# Fitting a nanobody to a bacterial AMMECR1 domain-containing protein

The surface that the nanobody covered on this bacterial AMMECR1 domain-containing protein was a patch of strands, with hydrophobic side chains and accessible backbone, bordered by charged helices and loops. Nothing was assayed: structures and binding effects alike were computed predictions.

Target sequence: MRHTDEERKTLLSAAREVITAATEGRTPRLPEPPPRLLEPGGAFVTLHKRGALRGCIGHILADRPLWEVVQEMAYESAFRDPRFPPVTGPEVPLLDIEISILSSLFPIAPEEVEVGTHGLLIRKGWHSGLLLPQVPVEQGWDRETFLAHTCLKAGLPPDAWKSPDAQLFGFTAEVFGERDYE

Starting nanobody: QVQLVESGGGLVQPGGSLRLSCAASGRGFSLYSMNWVRQPPGKGLEWVSGIWNPNGAKVYADSVEGRFTIIRDNDKKMVYLQMTSLKTEDTAVYYCAKDDGRIYGGKPRFESEGQGTQVTVSS

Predicted starting complex, target first:
């Protein structure tokens, strides 16, 4: 169920204000959100700088209001992604912010996976890995290649999705970014 | 903010039984995948069993399959590990761990915040 442009812009502005305020050592100045943003939801916040990935952290459970999740994931993506140093004040104007709002996870058979529609999570033992639905499209992967790379993300052999011990879950995402509105 | 408290450990003879408990507090317990892990003396953490969402699948390490049963009670916010046919090799500190859905670089993080409960199996 798609969010309105007002709801999407509110989330994007909140993400930017959280990051900006943190680099300035102050409390974010946030409005009262539209009521729908108080419903539970999962989300990723993705940061790019000059077209390159700069941070991407998400929370996939719908256990807290989407409004709170987006704020937290904005902070985590900017300052707590272990692949990158914390975002600095001079970097903030160079960032592009993208939000991915996730559906609930559902069990999915490998033959039901649709590139361009589904993100994937695979689990086997203590191994787990997730890829967002835009990833195989951006990479030009077919279904089996997408499944294999999801396994590799989990630290599993590329054919682990064929194992009866493995659990495969699908999800969909509503993806929007600051570039959509200027 | 979910806190986890383990209990139910003790000293037991080989072949004996114990039931470990993990009490959770906070919102959203029913949404989390839950696991038992253990740390044998002088060794690192070893995964034992899990209940995984969304389908509620119960999974076990090969070394405990057929002997241990994981049980979840969402109303009481409890996870249990029913252990039978205990062996000296099962001696360890047992922890419960949640997967609260946080993803860093495409990988979840598991949290164990409890002090664990000691199981000692000796003749």

Numbering runs sequentially along each chain, without an antibody scheme. The binder's third binding loop, CDR3, lay against the strands, where its G101, I103 and G106 made backbone hydrogen bonds with target I60, G58 and L130, respectively. CDR1 met target L61 and D63, CDR2 reached target R123 and F169, and framework residues V37 and W47 cradled target W126. Each candidate was made from the template, meaning the best design so far, initially the starting nanobody.

## 1. W52L and N55S

The W52L/N55S variant showed reduced predicted binding. In the template's CDR2, W52 lay against target R123, G125 and Q167, and N55 against target F169. Shorter side chains may have left that surface uncovered, but the candidate could not be placed reliably, so its contacts were unknown.

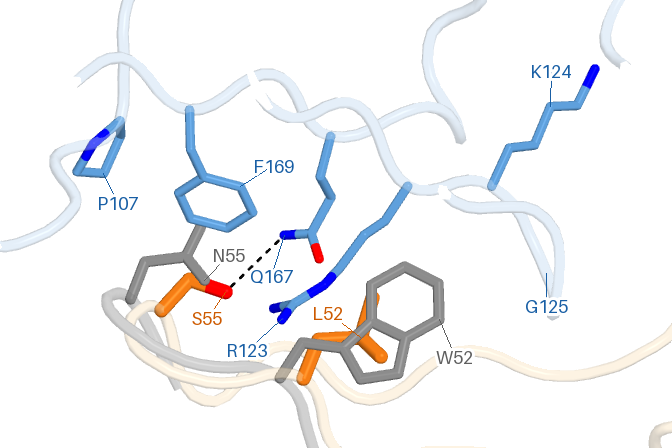
W52L and N55S with target R123, G125, Q167 and F169; old side chains are gray, new ones orange and target residues blue. Throughout, dashed lines are the polar contacts of just the one model drawn; the discussion ignores those that don't recur across predictions.

## 2. L31K, D99S and G101Y

Together, L31K, D99S and G101Y weakened predicted affinity. Binder L31 had touched target D63, D99 had formed a salt bridge with target R123, and G101 had bonded to the target I60 backbone. No dependable pose emerged. Losing the charge pair or crowding the backbone with tyrosine were both plausible causes.

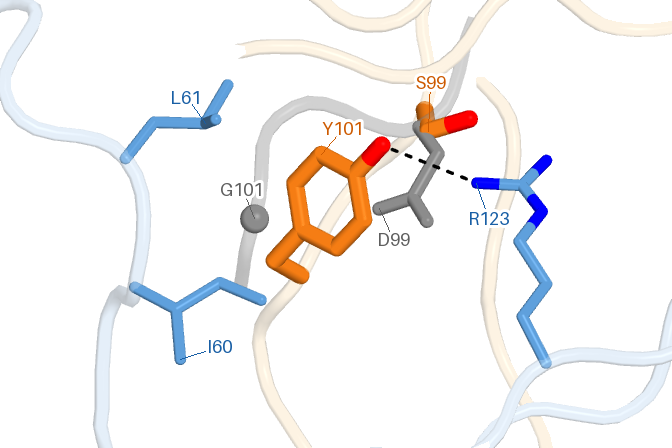
G101Y and D99S with target I60, L61 and R123.

## 3. W52E, N53F and G105S

The binder with W52E, N53F and G105S was predicted to underperform the template. W52 had rested on target R123, N53 had made a backbone hydrogen bond with it, and G105 had only grazed the target. The new arrangement was uncertain. As in candidate 1, removing the broad tryptophan ring may have hurt, though neither candidate isolated it.

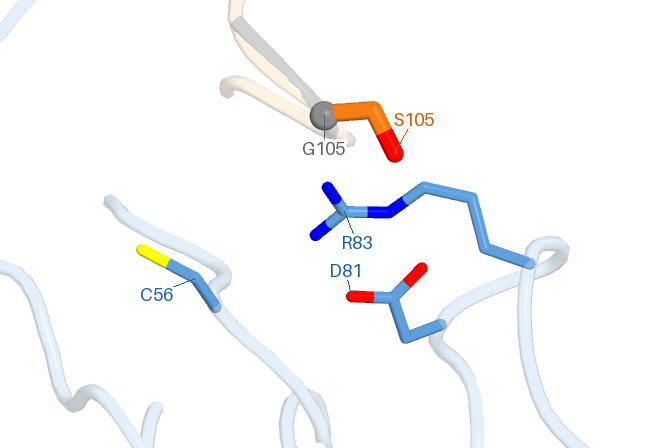
G105S with target C56, D81 and R83.

## 4. N53V and K107G

With N53V and K107G in place, computed binding was weaker than for the template. N53 had bonded to target R123, while K107 in CDR3 had brushed target S128 and K153. Branched valine or flexible glycine could have altered the loops, but there was no trustworthy pose to check.

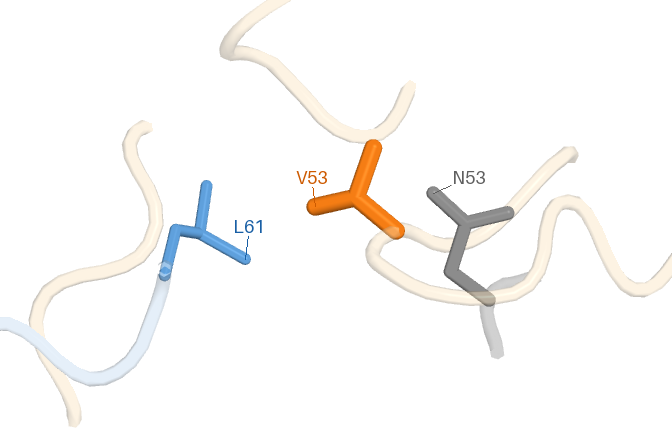
N53V with target L61.

## 5. G28I and Y104P

The G28I/Y104P variant looked like a worse binder than the template in the predictions. G28 in CDR1 had lacked steady contacts, whereas Y104 had packed against target I57 and P82 and hydrogen-bonded to target E76. The candidate's placement was unresolved; proline may have distorted the backbone beside the binder's I103.

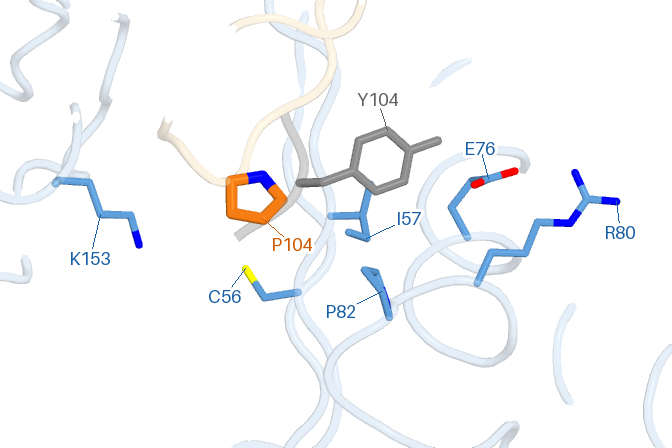
Y104P with target I57, E76 and P82.

## 6. Y32F and G105T

With Y32F and G105T, the binder was predicted to bind less tightly. Y32 in CDR1 had leaned on target L61 and hydrogen-bonded to target D63, a bond phenylalanine cannot make. G105 had skimmed target C56, I57, R83 and K153. Without a reliable pose, neither replacement could be singled out.

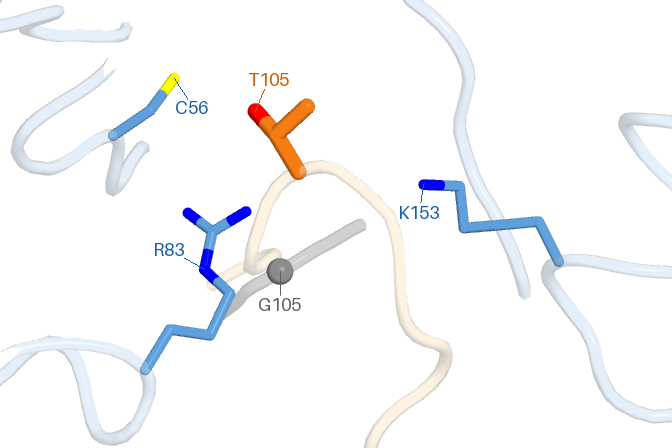
G105T with target C56, R83 and K153.

## 7. P54V and Y104F

The P54V/Y104F variant showed reduced binding in the model. P54 had sat against hydrophobic target L105 and F169, and Y104 had offered its hydroxyl to target E76. The pair removed both the hydroxyl and a ring that probably shaped CDR2, and the resulting complex was too uncertain to interpret.

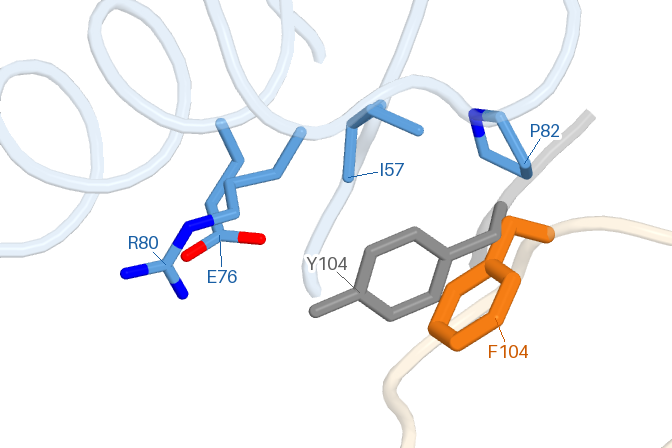
Y104F with target I57, E76 and P82.

## 8. R27Y and K107W

R27Y with K107W lowered expected affinity. R27 in CDR1 had lain at the fringe of target D63 and R64, and K107 at that of target S128 and K153. Such light contacts did not explain the loss, and the candidate had no well-defined pose.

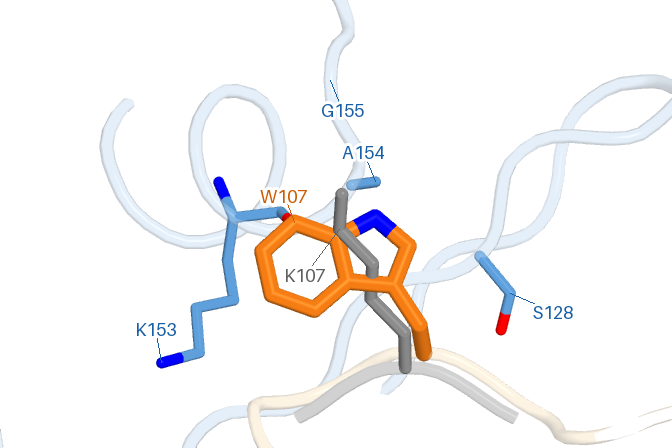
K107W with target S128, K153, A154 and G155.

## 9. R27Y and I103L

The binder with R27Y and I103L fell short of the template in predicted binding. R27 had been peripheral, but I103 had nestled among target F44, I60 and L130. Leucine's different branching may have fitted that hydrophobic patch poorly, although the pose was uncertain and R27Y could have contributed. The starting nanobody remained the template.

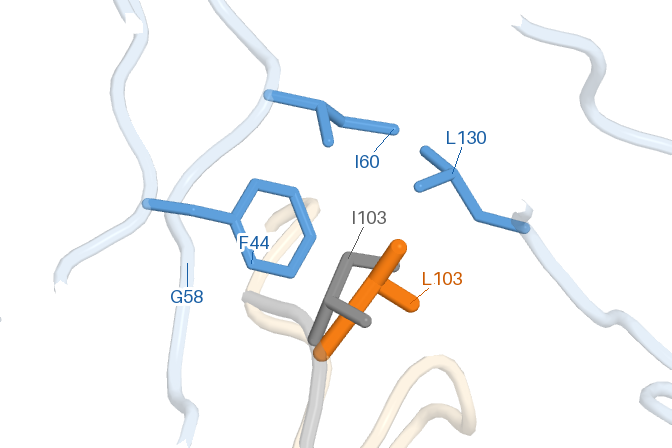
I103L with target F44, G58, I60 and L130.

## 10. Y32S and F110Y

With Y32S and F110Y in place, predicted binding was stronger, and this candidate became the template. Late in CDR3, Y110 kept phenylalanine's packing against target W126 and added a hydrogen bond to that residue's backbone. S32 gave up the bond to target D63 and scarcely reached target L61.

Elsewhere, binder N55 and I103 lost their packing on target F169 and L130, respectively, and binder D62 approached the like-charged target D165. The new hydroxyl at 110 seemed the likelier benefit, but it was not tested alone.

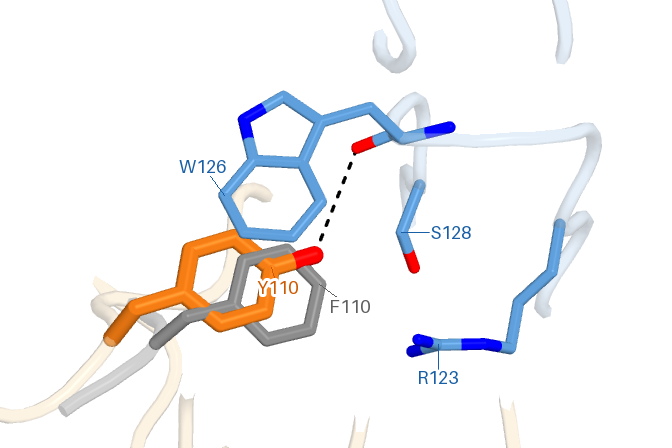
F110Y with target R123, W126 and S128.

## 11. R27F and P54M

As modelled, the R27F/P54M variant looked like a far worse binder than the new template. R27 had only brushed target R64, while P54 had fitted against target L105 and F169. No convincing pose was found. Together with candidate 7, this suggested that hydrophobicity could not substitute for proline's shape, though both carried another replacement.

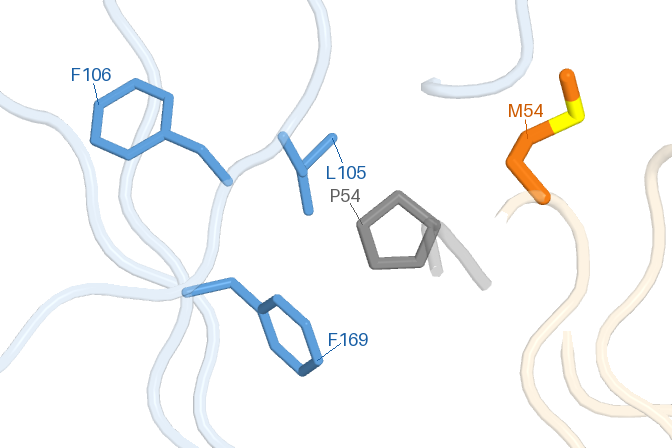
P54M, laid onto the earlier design's pose, with target L105, F106 and F169.

## 12. V59G and R109Q

With V59G and R109Q, the binder was expected to bind far less tightly. V59, on the CDR2 flank, had hardly touched target Q167, and R109 had no steady target partner, so contacts did not explain the drop. The candidate could not be positioned with confidence; glycine may have loosened the support for CDR2.

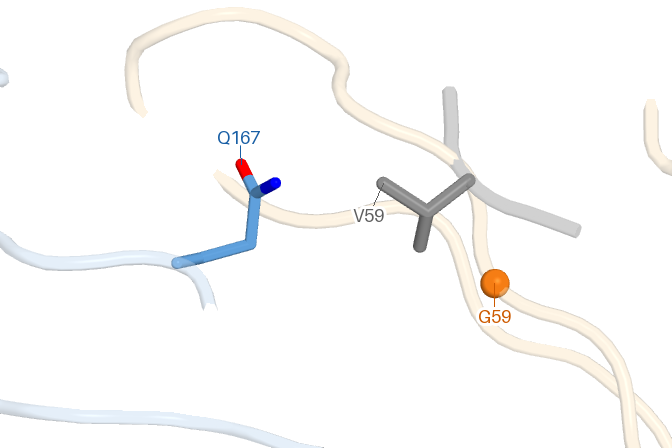
V59G with target Q167.

## 13. G105N and P108L

The G105N/P108L variant showed improved predicted binding and was carried forward. Where glycine had made only glancing contact, N105 hydrogen-bonded to target R83 and K153 and packed against that arginine. L108 retained proline's contact with target S128, added a backbone hydrogen bond there and reached target R123.

Binder R102 gained a bond to target H59, K107 bonded to the target K153 backbone, and I103 regained target L130, while Y110 lost its bond to target W126. Asparagine's amide may have reached basic partners that the shorter serine and threonine could not, though each came with other replacements.

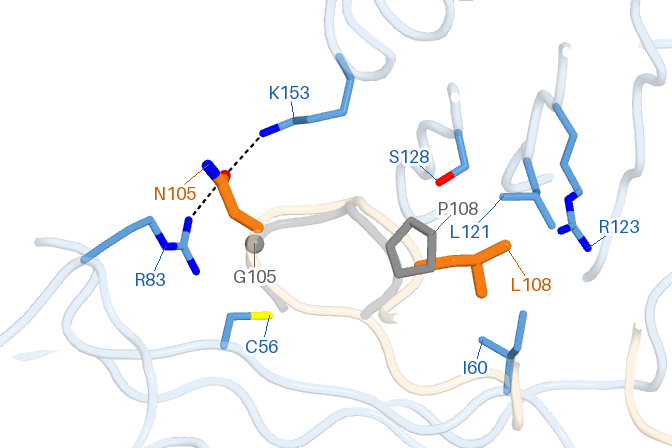
G105N and P108L with target R83, R123, S128 and K153.

## 14. D100T and Y104I

D100T with Y104I improved computed affinity, and both entered the template. T100, like the aspartate, only skirted target H59 and L61. Y104 had contacted target I57 and bonded to target E76; I104 instead packed against target I57 and P82.

Binder R102 exchanged its bond to target H59 for packing on target I57 and a salt bridge with target E76. Isoleucine may have served the hydrophobic surface while freeing the glutamate for arginine. The tyrosine hydroxyl was evidently dispensable here, making its loss a doubtful explanation for candidate 7.

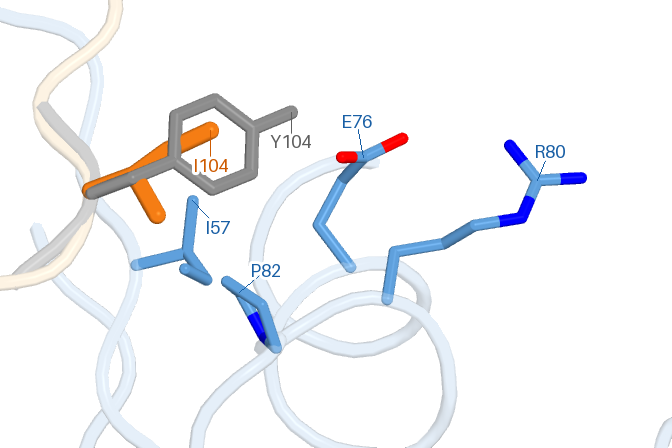
Y104I with target I57, E76 and P82.

## 15. R102K and L108V

The binder with R102K and L108V underperformed the template in the predictions and was set aside. K102 kept the salt bridges to E72 and E76 on the target helix but lost arginine's packing against target M73. V108 preserved the backbone bond to target S128 and added packing there, while binder K107 lost its bond to target K153. Charge alone may have been insufficient at 102, or valine may have shifted its neighbor.

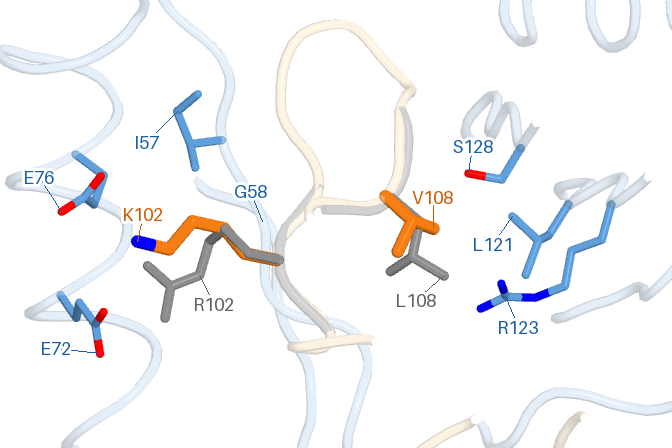
R102K and L108V with target I57, E72, E76 and S128.

## 16. S32Y, K107R and R109G

With S32Y, K107R and R109G in place, modelled binding was stronger than for the template, and all three were kept. Restored Y32 again lay against target L61 and bonded to target D63. R107 maintained lysine's bond to the target K153 backbone, and G109, like the arginine before it, made no steady contact.

Binder V59 settled onto target Q167, while S33 lost its bond to target R123 and W52 its contact with target G125. The recovered tyrosine contacts offered the simplest explanation, though a change in CDR3 flexibility could also have helped.

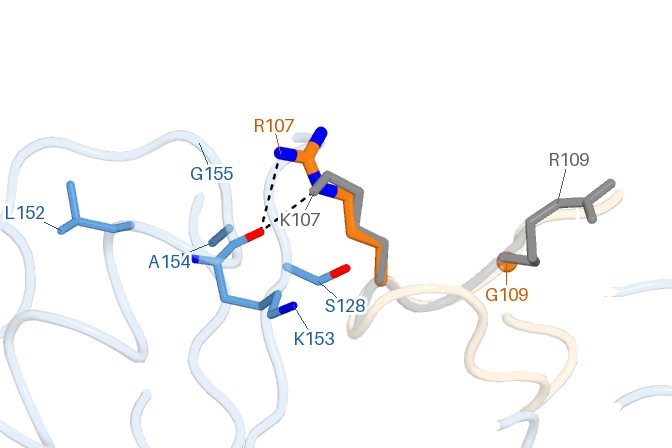
K107R and R109G with target S128, L152 and K153.

## What this target wants from a binder

Candidate 16 was the best overall, with a confidently modelled interface and far better predicted binding than the start. Its net replacements, all in CDR3, were D100T, Y104I, G105N, K107R, P108L, R109G and F110Y.

Final sequence: QVQLVESGGGLVQPGGSLRLSCAASGRGFSLYSMNWVRQPPGKGLEWVSGIWNPNGAKVYADSVEGRFTIIRDNDKKMVYLQMTSLKTEDTAVYYCAKDTGRIINGRLGYESEGQGTQVTVSS

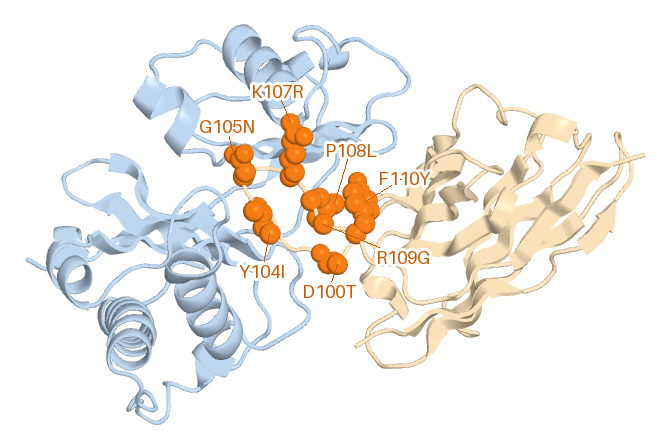
The final complex, with the target pale blue, the binder pale orange and side chains that differ from the start as orange spheres.

The predictions favored a CDR3 held by backbone hydrogen bonds from binder 101, 103, 106 and 108 to target I60, G58, L130 and S128. Along it, they preferred arginine at 102 for the acidic helix, isoleucines at 103 and 104 for the hydrophobic patch, asparagine at 105 for target R83 and K153, and a long basic residue at 107 for the target K153 backbone. Tyrosine at 110 finished bonded to target R123 and joined binder V37 and W47 around target W126.

The favored design also kept Y32 against target L61 and D63, W52 and acidic D99 against target R123, and P54 against target L105 and F169. Since replacements always came in groups, the cautions were tentative: the predictions argued against shrinking binder W52, replacing P54, neutralizing D99, enlarging G101, or introducing glycine at 59, lysine at 102, leucine at 103 or proline at 104.